# A helical minibinder for S100 calcium binding protein V2

The surface covered by the binder on S100 calcium binding protein V2, from Cypriniformes, was formed mostly by helices, with loops at its margins. It presented aliphatic and aromatic side chains interspersed with polar and acidic ones.

Target sequence: MATQYSDLEKAINTLVTNFHAASKDNQPTLKADEFKNLLSSQLPTLIKSEQVGEVMKQMGVKDGEGVSFKNFWGLIQNLATTQHGLLSHEKLSKCTCLLL

Starting minibinder, 92 residues: SPSPIEAALEVLIRHMRFIEENGEKIFDELERYMEDTIRRIKKVDPEAGREAEREFREFKKKAEKNRKAAIIPAFLFLLLLKALLSLLIQAQ

Backbone model:
């Protein structure tokens, strides 16, 4: 049990650290090209590079705005729930909306 | 071999299976972890901590009505809180 929580904390820190490392000028958000490079290099089997623009739209990233960590977390959450095979996106959306 | 983000995603997915299988038994523990994480957020950024606390109270009200349906949302809320804390610490 404690070992699983340690691995989970490391996984969360890895997500945060790799998101920040993708910024070339140490900014809190990623430019579109920086985000595309992050996904293409680290999630190539789950997200094709030609899909990144559509992914950003679905995440709610507006034109000209950077990708926030909250945007990135939403993508990670959706990927994890989709790959886990959870059948009810509606139930997750209801609870997730309360958290935001 | 997986990238760092792919490896992290695999860890998240594995824990989701554990949470589905065991969540009712550890639901009170998940809530205690959320409370602890919110306290730590308040220490670093009081405004972010107060917002997280408001969202936690609303979450608890909904969870009381159906604890089984709240198990995965509780886990995801805990993960978001831990990610927020990590982000705030790195910004120091």
């Amino acid at each position: 049990m404690a070992t699983q929580y340690s691995d989970l904390e490391k996984a969360i820190n890895t997500l945060v650290t790799n998101f920040h490392a993708a910024s070339k000028d140490n900014q809190p958000t990623l430019k579109a090209d920086e985000f595309k490079n992050l996904l293409s290099s680290q999630l190539p089997t789950l997200i094709k590079s030609e899909q990144v623009g559509e992914v950003m739209k679905q995440m709610g990233v507006k034109d000209g705005e950077g990708v926030s960590f909250k945007n990135f977390w939403g993508l990670i959450q959706n990927l994890a729930t989709t790959q886990h095979g959870l059948l009810s996106h509606e139930k997750l959306s209801k609870c997730t909306c309360l958290l935001l | 071999s997986p990238s760092p983000i792919e490896a992290a995603l695999e860890v998240l997915i594995r824990h989701m299976r554990f949470i589905e299988e065991n969540g009712e038994k550890i639901f009170d523990e998940l809530e205690r972890y959320m409370e602890d994480t919110i306290r730590r957020i308040k220490k670093v950024d009081p405004e972010a901590g107060r917002e997280a606390e408001r969202e936690f109270r609303e979450f608890k009200k909904k969870a009381e009505k159906n604890r089984k349906a709240a198990i995965i949302p509780a886990f995801l809320f805990l993960l978001l809180l831990k990610a927020l804390l990590s982000l705030l610490i790195q910004a120091q």

All structures and changes in binding described here came from computation, not experiment. Each mutant was made from the current lead and compared with it, beginning with the starting design, which met the target mainly through its first and third helices. Substitutions were always in the binder.

## The near end of the third helix

Pro73 to Lys left predicted affinity about the same. The proline had only grazed target Cys95, and the lysine found no lasting partner, suggesting that this position contributed little to the interface. The starting design remained the current lead.

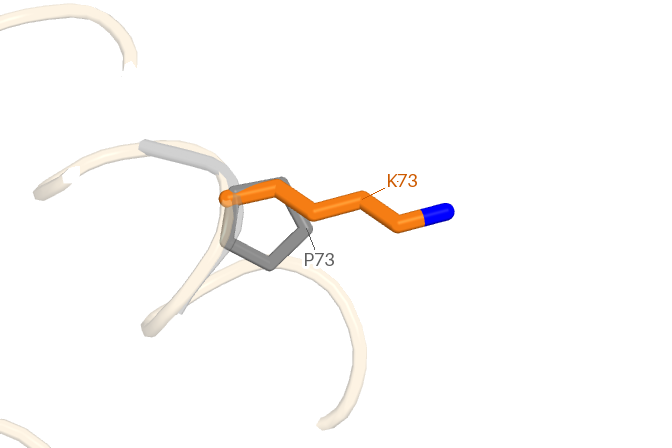
Pro73 to Lys, with the old binder laid onto the new pose, the old side chain gray and the new one orange; target residues, blue in other close-ups, are too distant to be drawn. The close-ups each come from a single predicted structure, whose polar contacts are dashed; the text follows the consensus of the predictions, so the two can differ.

## The first helix and its approach

Predicted affinity fell sharply with Ser3 to Ala, Leu12 to Lys and Leu79 to Val, and the mutant could not be placed reliably on the target. In the lead, Ser3, just ahead of the first helix, had hydrogen-bonded to the backbone of target Gln42. Leu12 had lightly touched target Leu8, Ala11, Leu15 and Ile76, while Leu79 of the third helix had rested against target Leu8 and Trp73. A charge in such nonpolar surroundings was probably costly, though the lost hydroxyl or shorter valine could also have mattered.

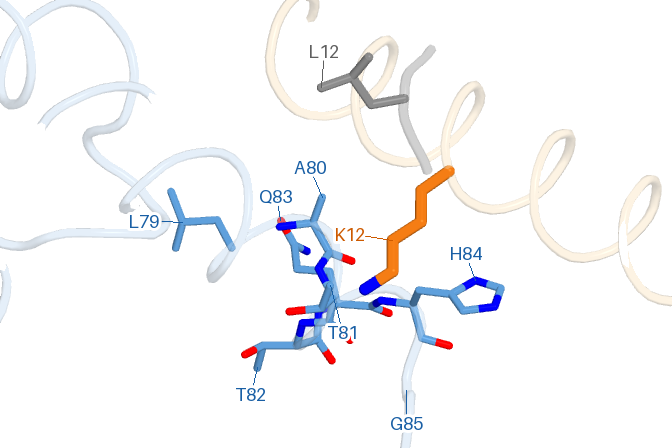
Leu12 to Lys, laid onto the earlier design's pose, with target residues Leu79 through Gly85.

Leu9 to Gln with Leu12 to Phe also caused a large fall in predicted affinity and left the binding mode uncertain. Leu9 had lain against target Leu79 and Ala80, which offered little to a polar amide, and the phenylalanine may have been too bulky. The two effects could not be separated.

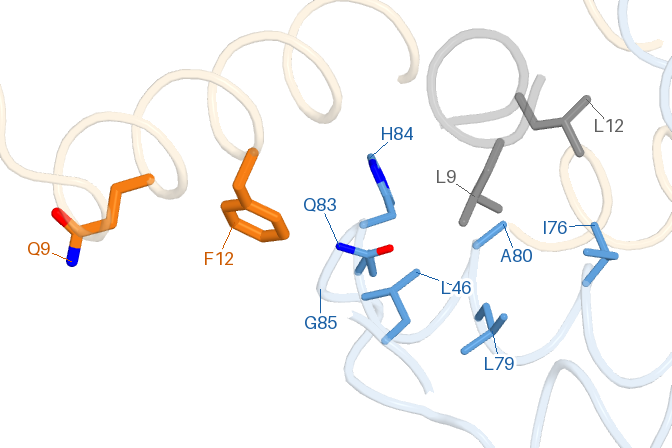
Leu9 to Gln and Leu12 to Phe, laid onto the earlier pose, near target Leu46, Ile76, Leu79 and Ala80.

With Ile5 to Ser, Ala8 to Tyr and Val11 to Ser, predicted affinity fell steeply, and no dependable complex emerged. Ile5 had occupied a pocket lined by target Leu15, Asn18, Leu38, Gln42, Leu43 and Phe72. Ala8 had sat against target Ala11, Thr14 and Leu15, and Val11 against target Asp7 and Ala11. The serines presumably gave up hydrophobic burial, while tyrosine demanded room where a methyl group had sufficed.

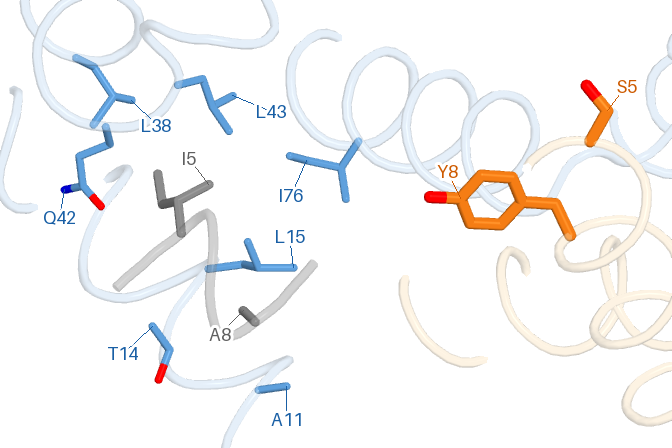
Ile5 to Ser and Ala8 to Tyr, laid onto the earlier pose, with target Ala11, Leu15, Leu38 and Leu43.

The mutant combining Glu6 to Asn, Ala8 to Tyr and Val11 to Tyr had far lower predicted affinity. Its placement was too uncertain to show what replaced the old contacts, including that of Glu6 with target Gln42. Large rings at positions 8 and 11, both facing target Ala11, may have held the helices apart.

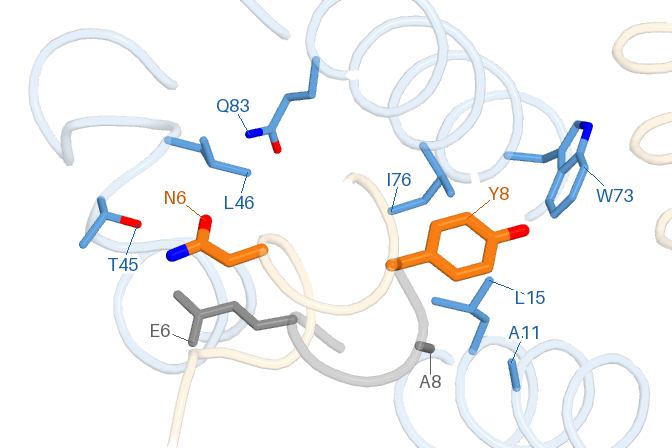
Ala8 to Tyr and Glu6 to Asn, laid onto the earlier pose, with target Ala11, Leu15, Thr45 and Leu46.

Pro4 to Ala raised predicted affinity. At the start of the first helix, proline had leaned against target Gln42, whereas alanine formed a backbone hydrogen bond to it. Alanine has the backbone NH that proline lacks, which may explain the gain. Farther away, binder Glu55 and Leu80 picked up contacts with target Leu98 and Leu99, respectively. This mutant became the current lead.

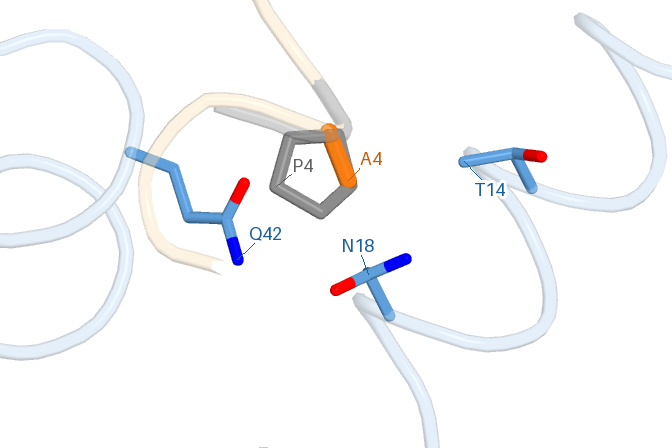
Pro4 to Ala, beside target Thr14, Asn18 and Gln42.

When Leu9 to Val was paired with Gln90 to His, predicted affinity fell markedly. The binder shifted, and position 9 exchanged target Leu79 and Ala80 for Leu46 and Ile76. In the third helix, Gln90 had touched target Val16 and hydrogen-bonded to Thr17, but histidine did neither. Binder Ile5 also lost its contact with target Leu38 and its backbone bond to Gln42, so the disturbance apparently spread beyond the substituted sites.

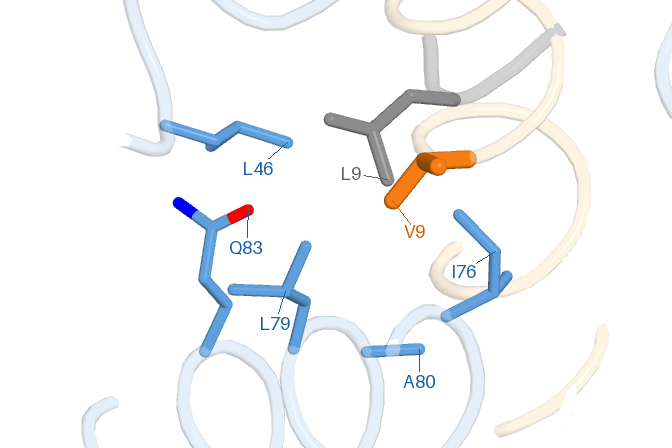
Leu9 to Val, among target Leu46, Ile76, Leu79 and Ala80.

Ala8 to Ile, Ala69 to Gln and Leu84 to Phe together lowered predicted affinity greatly. Isoleucine kept alanine's partners, but nearby binder Ile5 lost target Asn18 and Leu38, as though the extra bulk had wedged the helix outward. Position 69 had no persistent target contact in either form, and position 84 lost a faint one with target Leu99. Crowding at position 8 was plausible but was not isolated here.

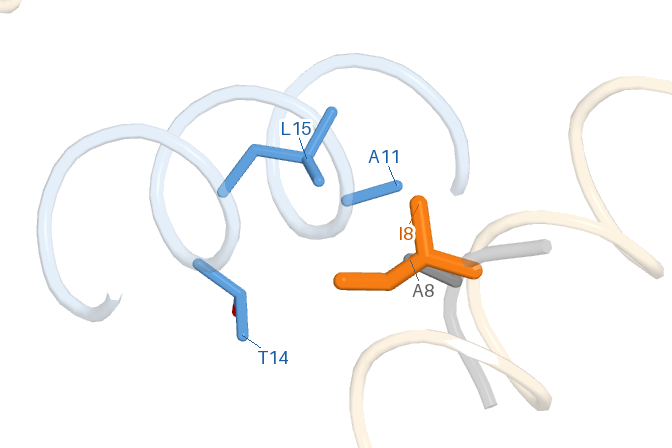
Ala8 to Ile, against target Ala11, Thr14 and Leu15.

Glu6 to Asn, Glu20 to Tyr and Lys62 to Asp produced a rise in predicted affinity. Glu6 had contacted target Gln42 and Leu43 and hydrogen-bonded to Thr45, while asparagine retained only Leu43. Farther along the first helix, position 20 traded a hydrogen bond to target His84 for tyrosine packing against target Leu86. Position 62, in the second helix, stayed out of the interface. Covering a leucine with an aromatic ring could have helped, but no single substitution could be credited. All three passed into the current lead.

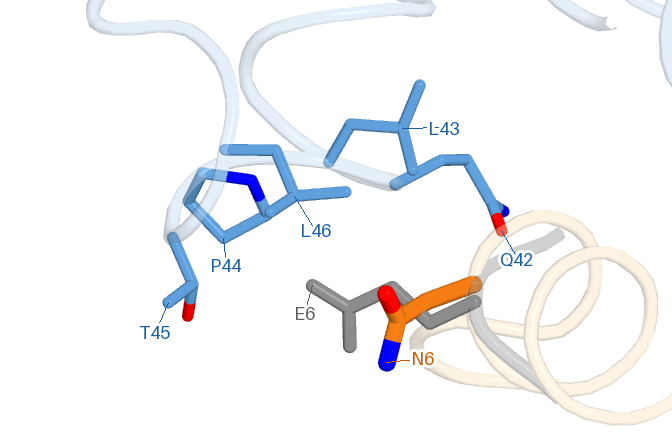
Glu6 to Asn, beside target Gln42, Leu43 and Thr45.

## The paired faces of the first and third helices

Predicted affinity dropped far below the lead's with Ile5 to Leu and Ala83 to Phe. Leucine preserved the pocket contacts of isoleucine. Ala83 had faced target Phe69 and Trp73, but phenylalanine lay against target Ile12, Asn13 and Val16 in a shifted complex, and a salt bridge from binder Arg40 to target Glu9 was lost. The ring probably did not fit alanine's space, although a cost from the differently branched leucine could not be excluded.

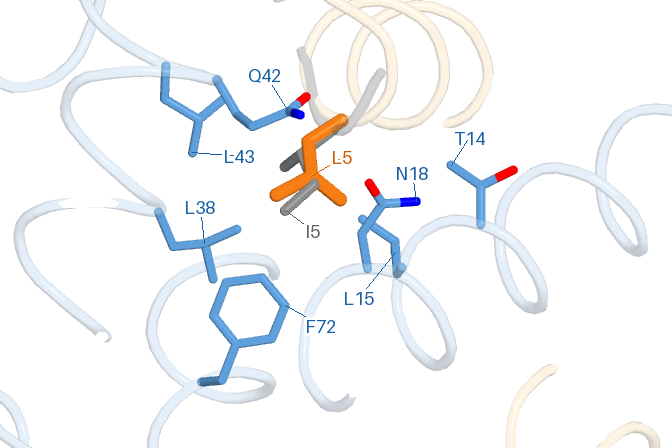
Ile5 to Leu, among target Leu15, Leu38, Gln42, Leu43 and Phe72.

Arg40 to Pro, Phe77 to Asp and Leu84 to Asn brought a large fall in predicted affinity. The salt bridge to target Glu9 disappeared, as did the nonpolar contacts of Phe77 with target Leu99 and of Leu84 with target Leu100. The binder moved, and Asp77 hydrogen-bonded to target Trp73 and Gln77. These bonds apparently could not offset the losses, and proline may also have distorted the first helix.

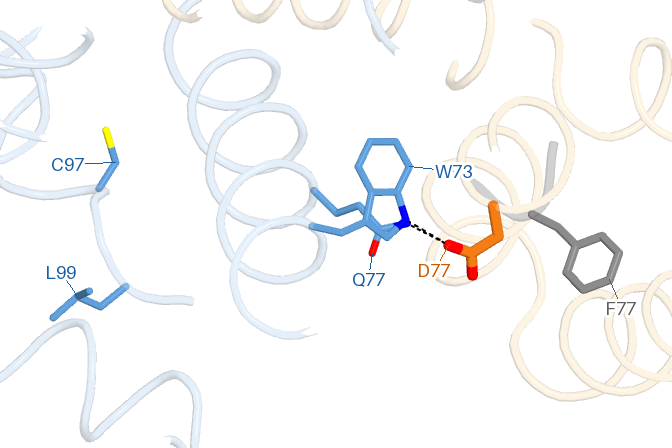
Phe77 to Asp, with target Trp73, Gln77, Cys97 and Leu99.

On its own, Leu80 to Phe lowered predicted affinity sharply. Leucine had reached from the third helix to Leu99 and Leu100 in the target's tail; phenylalanine met target Trp73 and Leu99 instead. Binder Arg40 lost its salt bridge, and binder Glu51 lost contact with target Leu99. The rigid ring may have unsettled the surrounding fit despite finding nonpolar partners.

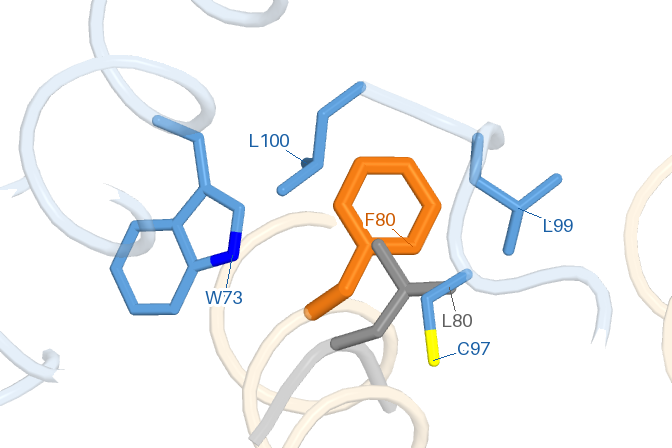
Leu80 to Phe, near target Trp73, Leu99 and Leu100.

Predicted affinity likewise fell steeply with Ser86 to Asp. Both residues hydrogen-bonded to target Asn13 and touched target Val16, so the local contacts did not explain the result. The bridge from binder Arg40 to target Glu9 was lost, and partly burying a carboxylate may have carried its own penalty.

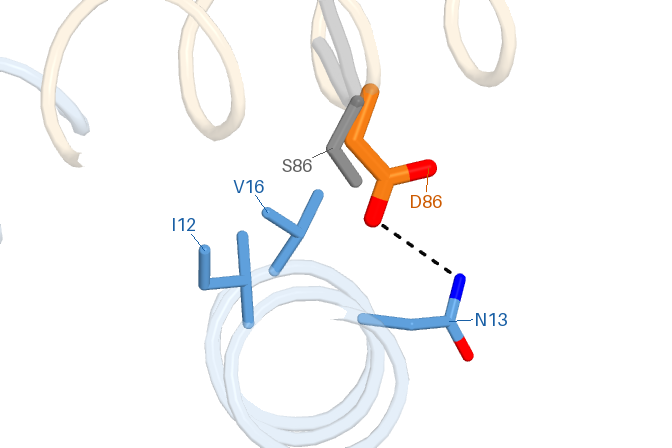
Ser86 to Asp, with target Ile12, Asn13 and Val16.

The single substitution Ala8 to Met caused a severe fall in predicted affinity, with no trustworthy placement of the binder. This isolated position 8. Together with the tyrosine and isoleucine mutants, it suggested that target Ala11, Thr14 and Leu15 left room for little more than a methyl group.

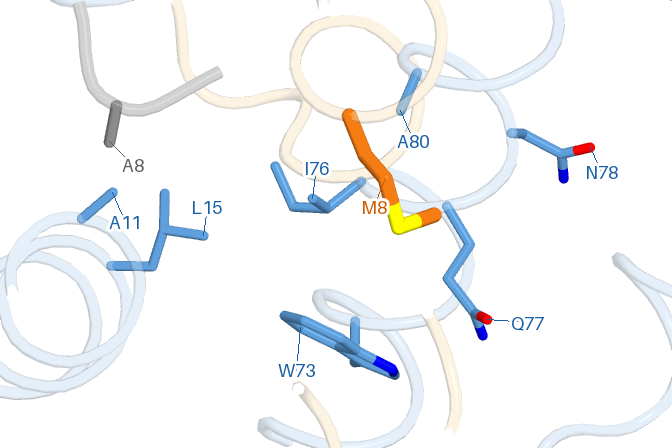
Ala8 to Met, laid onto the earlier pose, with target Ala11, Leu15, Trp73 and Ile76.

Combining Ala8 to Met with Ala83 to Met again gave much lower predicted affinity and an unresolved binding mode. The second methionine may have crowded target Phe69 and Trp73, but the first had already been sufficient for a large loss.

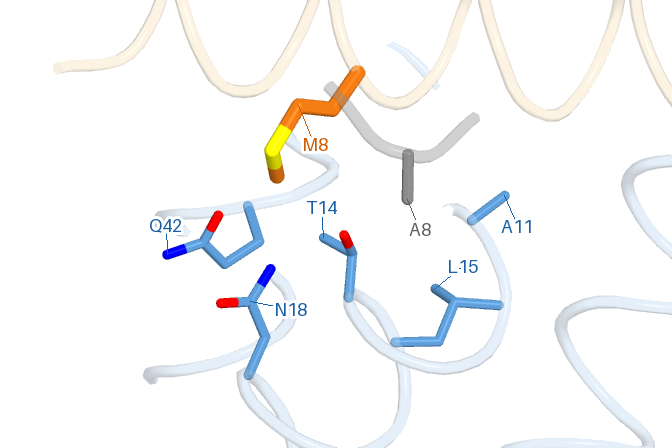
Ala8 to Met in the double mutant, with target Ala11, Thr14, Leu15 and Asn18.

For Ala4 to Pro with Leu80 to Asp, predicted affinity rose. The restored proline gave up the backbone bond to target Gln42 and only brushed the surface. Asp80 left target Leu99 and Leu100 and hydrogen-bonded to target Trp73 and Gln77, whose indole and amide NH groups suit a carboxylate. Binder Leu12 also gained contact with target Trp73, while Ala83 lost target Phe69. Since alanine had earlier outperformed proline, aspartate was the likelier source of the gain, though it was never tested alone. Both substitutions entered the current lead.

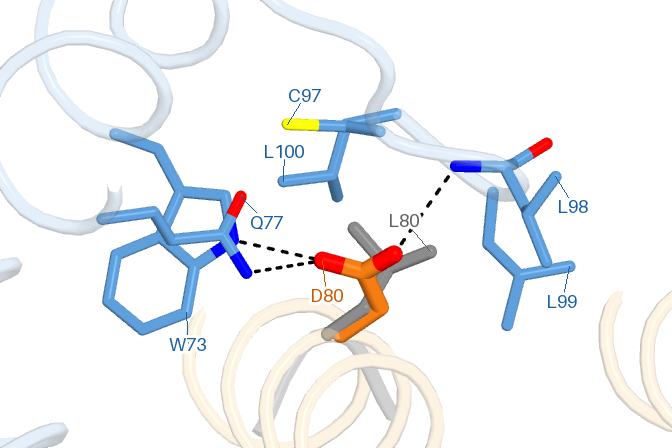
Leu80 to Asp, with target Trp73, Gln77, Leu99 and Leu100.

## The edge along the target's amino-terminal region

Phe18 to His made no appreciable difference to predicted affinity. Either ring, projecting from the first helix, merely skimmed target Gln4, consistent with a peripheral role. The substitution was not kept.

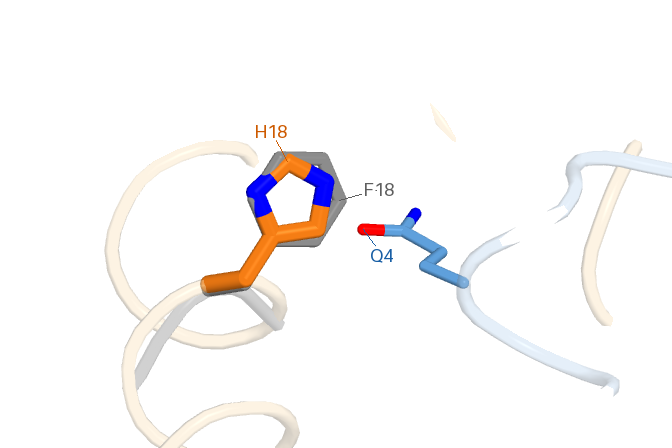
Phe18 to His, beside target Gln4.

Leu30 to Lys, Leu85 to Met and Leu87 to Val sent predicted affinity sharply down. Position 30 still grazed target Tyr5, position 85 lost only a marginal contact with target Glu9, and valine kept leucine's partners, target Val16 and Phe69. These small changes did not account for the fall. Looser packing, at the interface or within the binder, was one possibility.

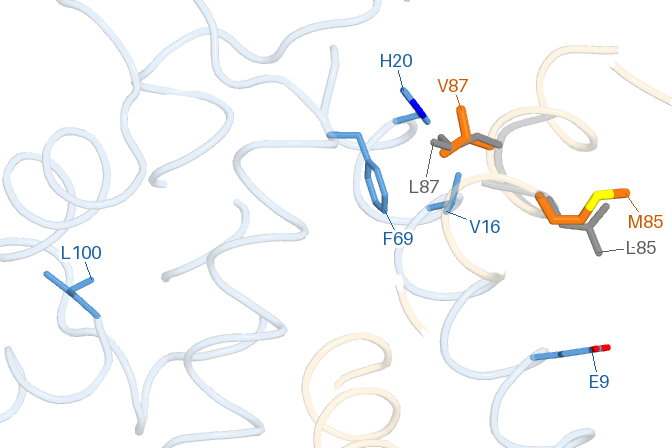
Leu87 to Val and Leu85 to Met, with target Glu9, Val16, His20 and Phe69.

Predicted affinity held roughly steady with Arg14 to Thr and Lys82 to Ser. Position 14 had no stable target partner before or after. Lys82 had formed a salt bridge with target Glu9 and lain against Ile12, which serine scarcely reached. A new hydrogen bond from binder Tyr33 to target Glu9 may have compensated. The current lead was retained.

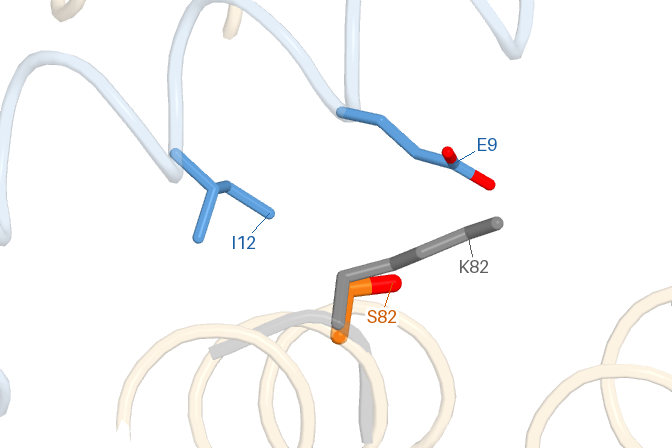
Lys82 to Ser, with target Glu9 and Ile12.

## The interface as a whole

The best design was the mutant made by Ala4 to Pro and Leu80 to Asp, with predicted affinity far above that of the start. Because position 4 had returned to proline, its net substitutions were Glu6 to Asn, Glu20 to Tyr, Lys62 to Asp and Leu80 to Asp.

Final sequence: SPSPINAALEVLIRHMRFIYENGEKIFDELERYMEDTIRRIKKVDPEAGREAEREFREFKKDAEKNRKAAIIPAFLFLLDLKALLSLLIQAQ

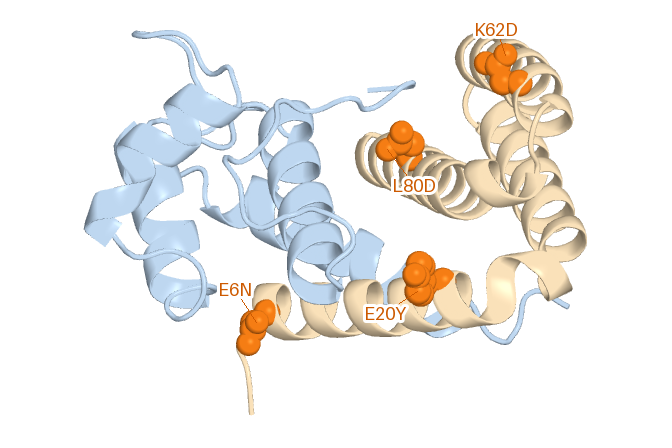
The final complex, with the target pale blue, the binder pale orange and side chains that differ from the start as orange spheres.

The predictions favored a closely fitted nonpolar face on the binder's first helix: Ile5 in the pocket around target Leu15, Leu38 and Phe72, a small Ala8, and leucines at positions 9 and 12. On the third helix, they favored retaining Leu79 and a small Ala83 beside target Trp73, with Leu87 against target Val16 and Phe69. Of these positions, only 8 was tested alone.

Polar groups were favored where the target offered partners: aspartate at binder position 80 for target Trp73 and Gln77, neutral Ser86 for target Asn13, and Gln90 for target Thr17. Asn6, Tyr20 and Asp62 were favored as a set, while binder positions 14, 18, 73 and 82 tolerated the replacements tried. The predictions argued most directly against bulk at position 8, phenylalanine at 80 and aspartate at 86 and, from combined substitutions, against polar side chains at 5, 9 and 12 or a large one at 83.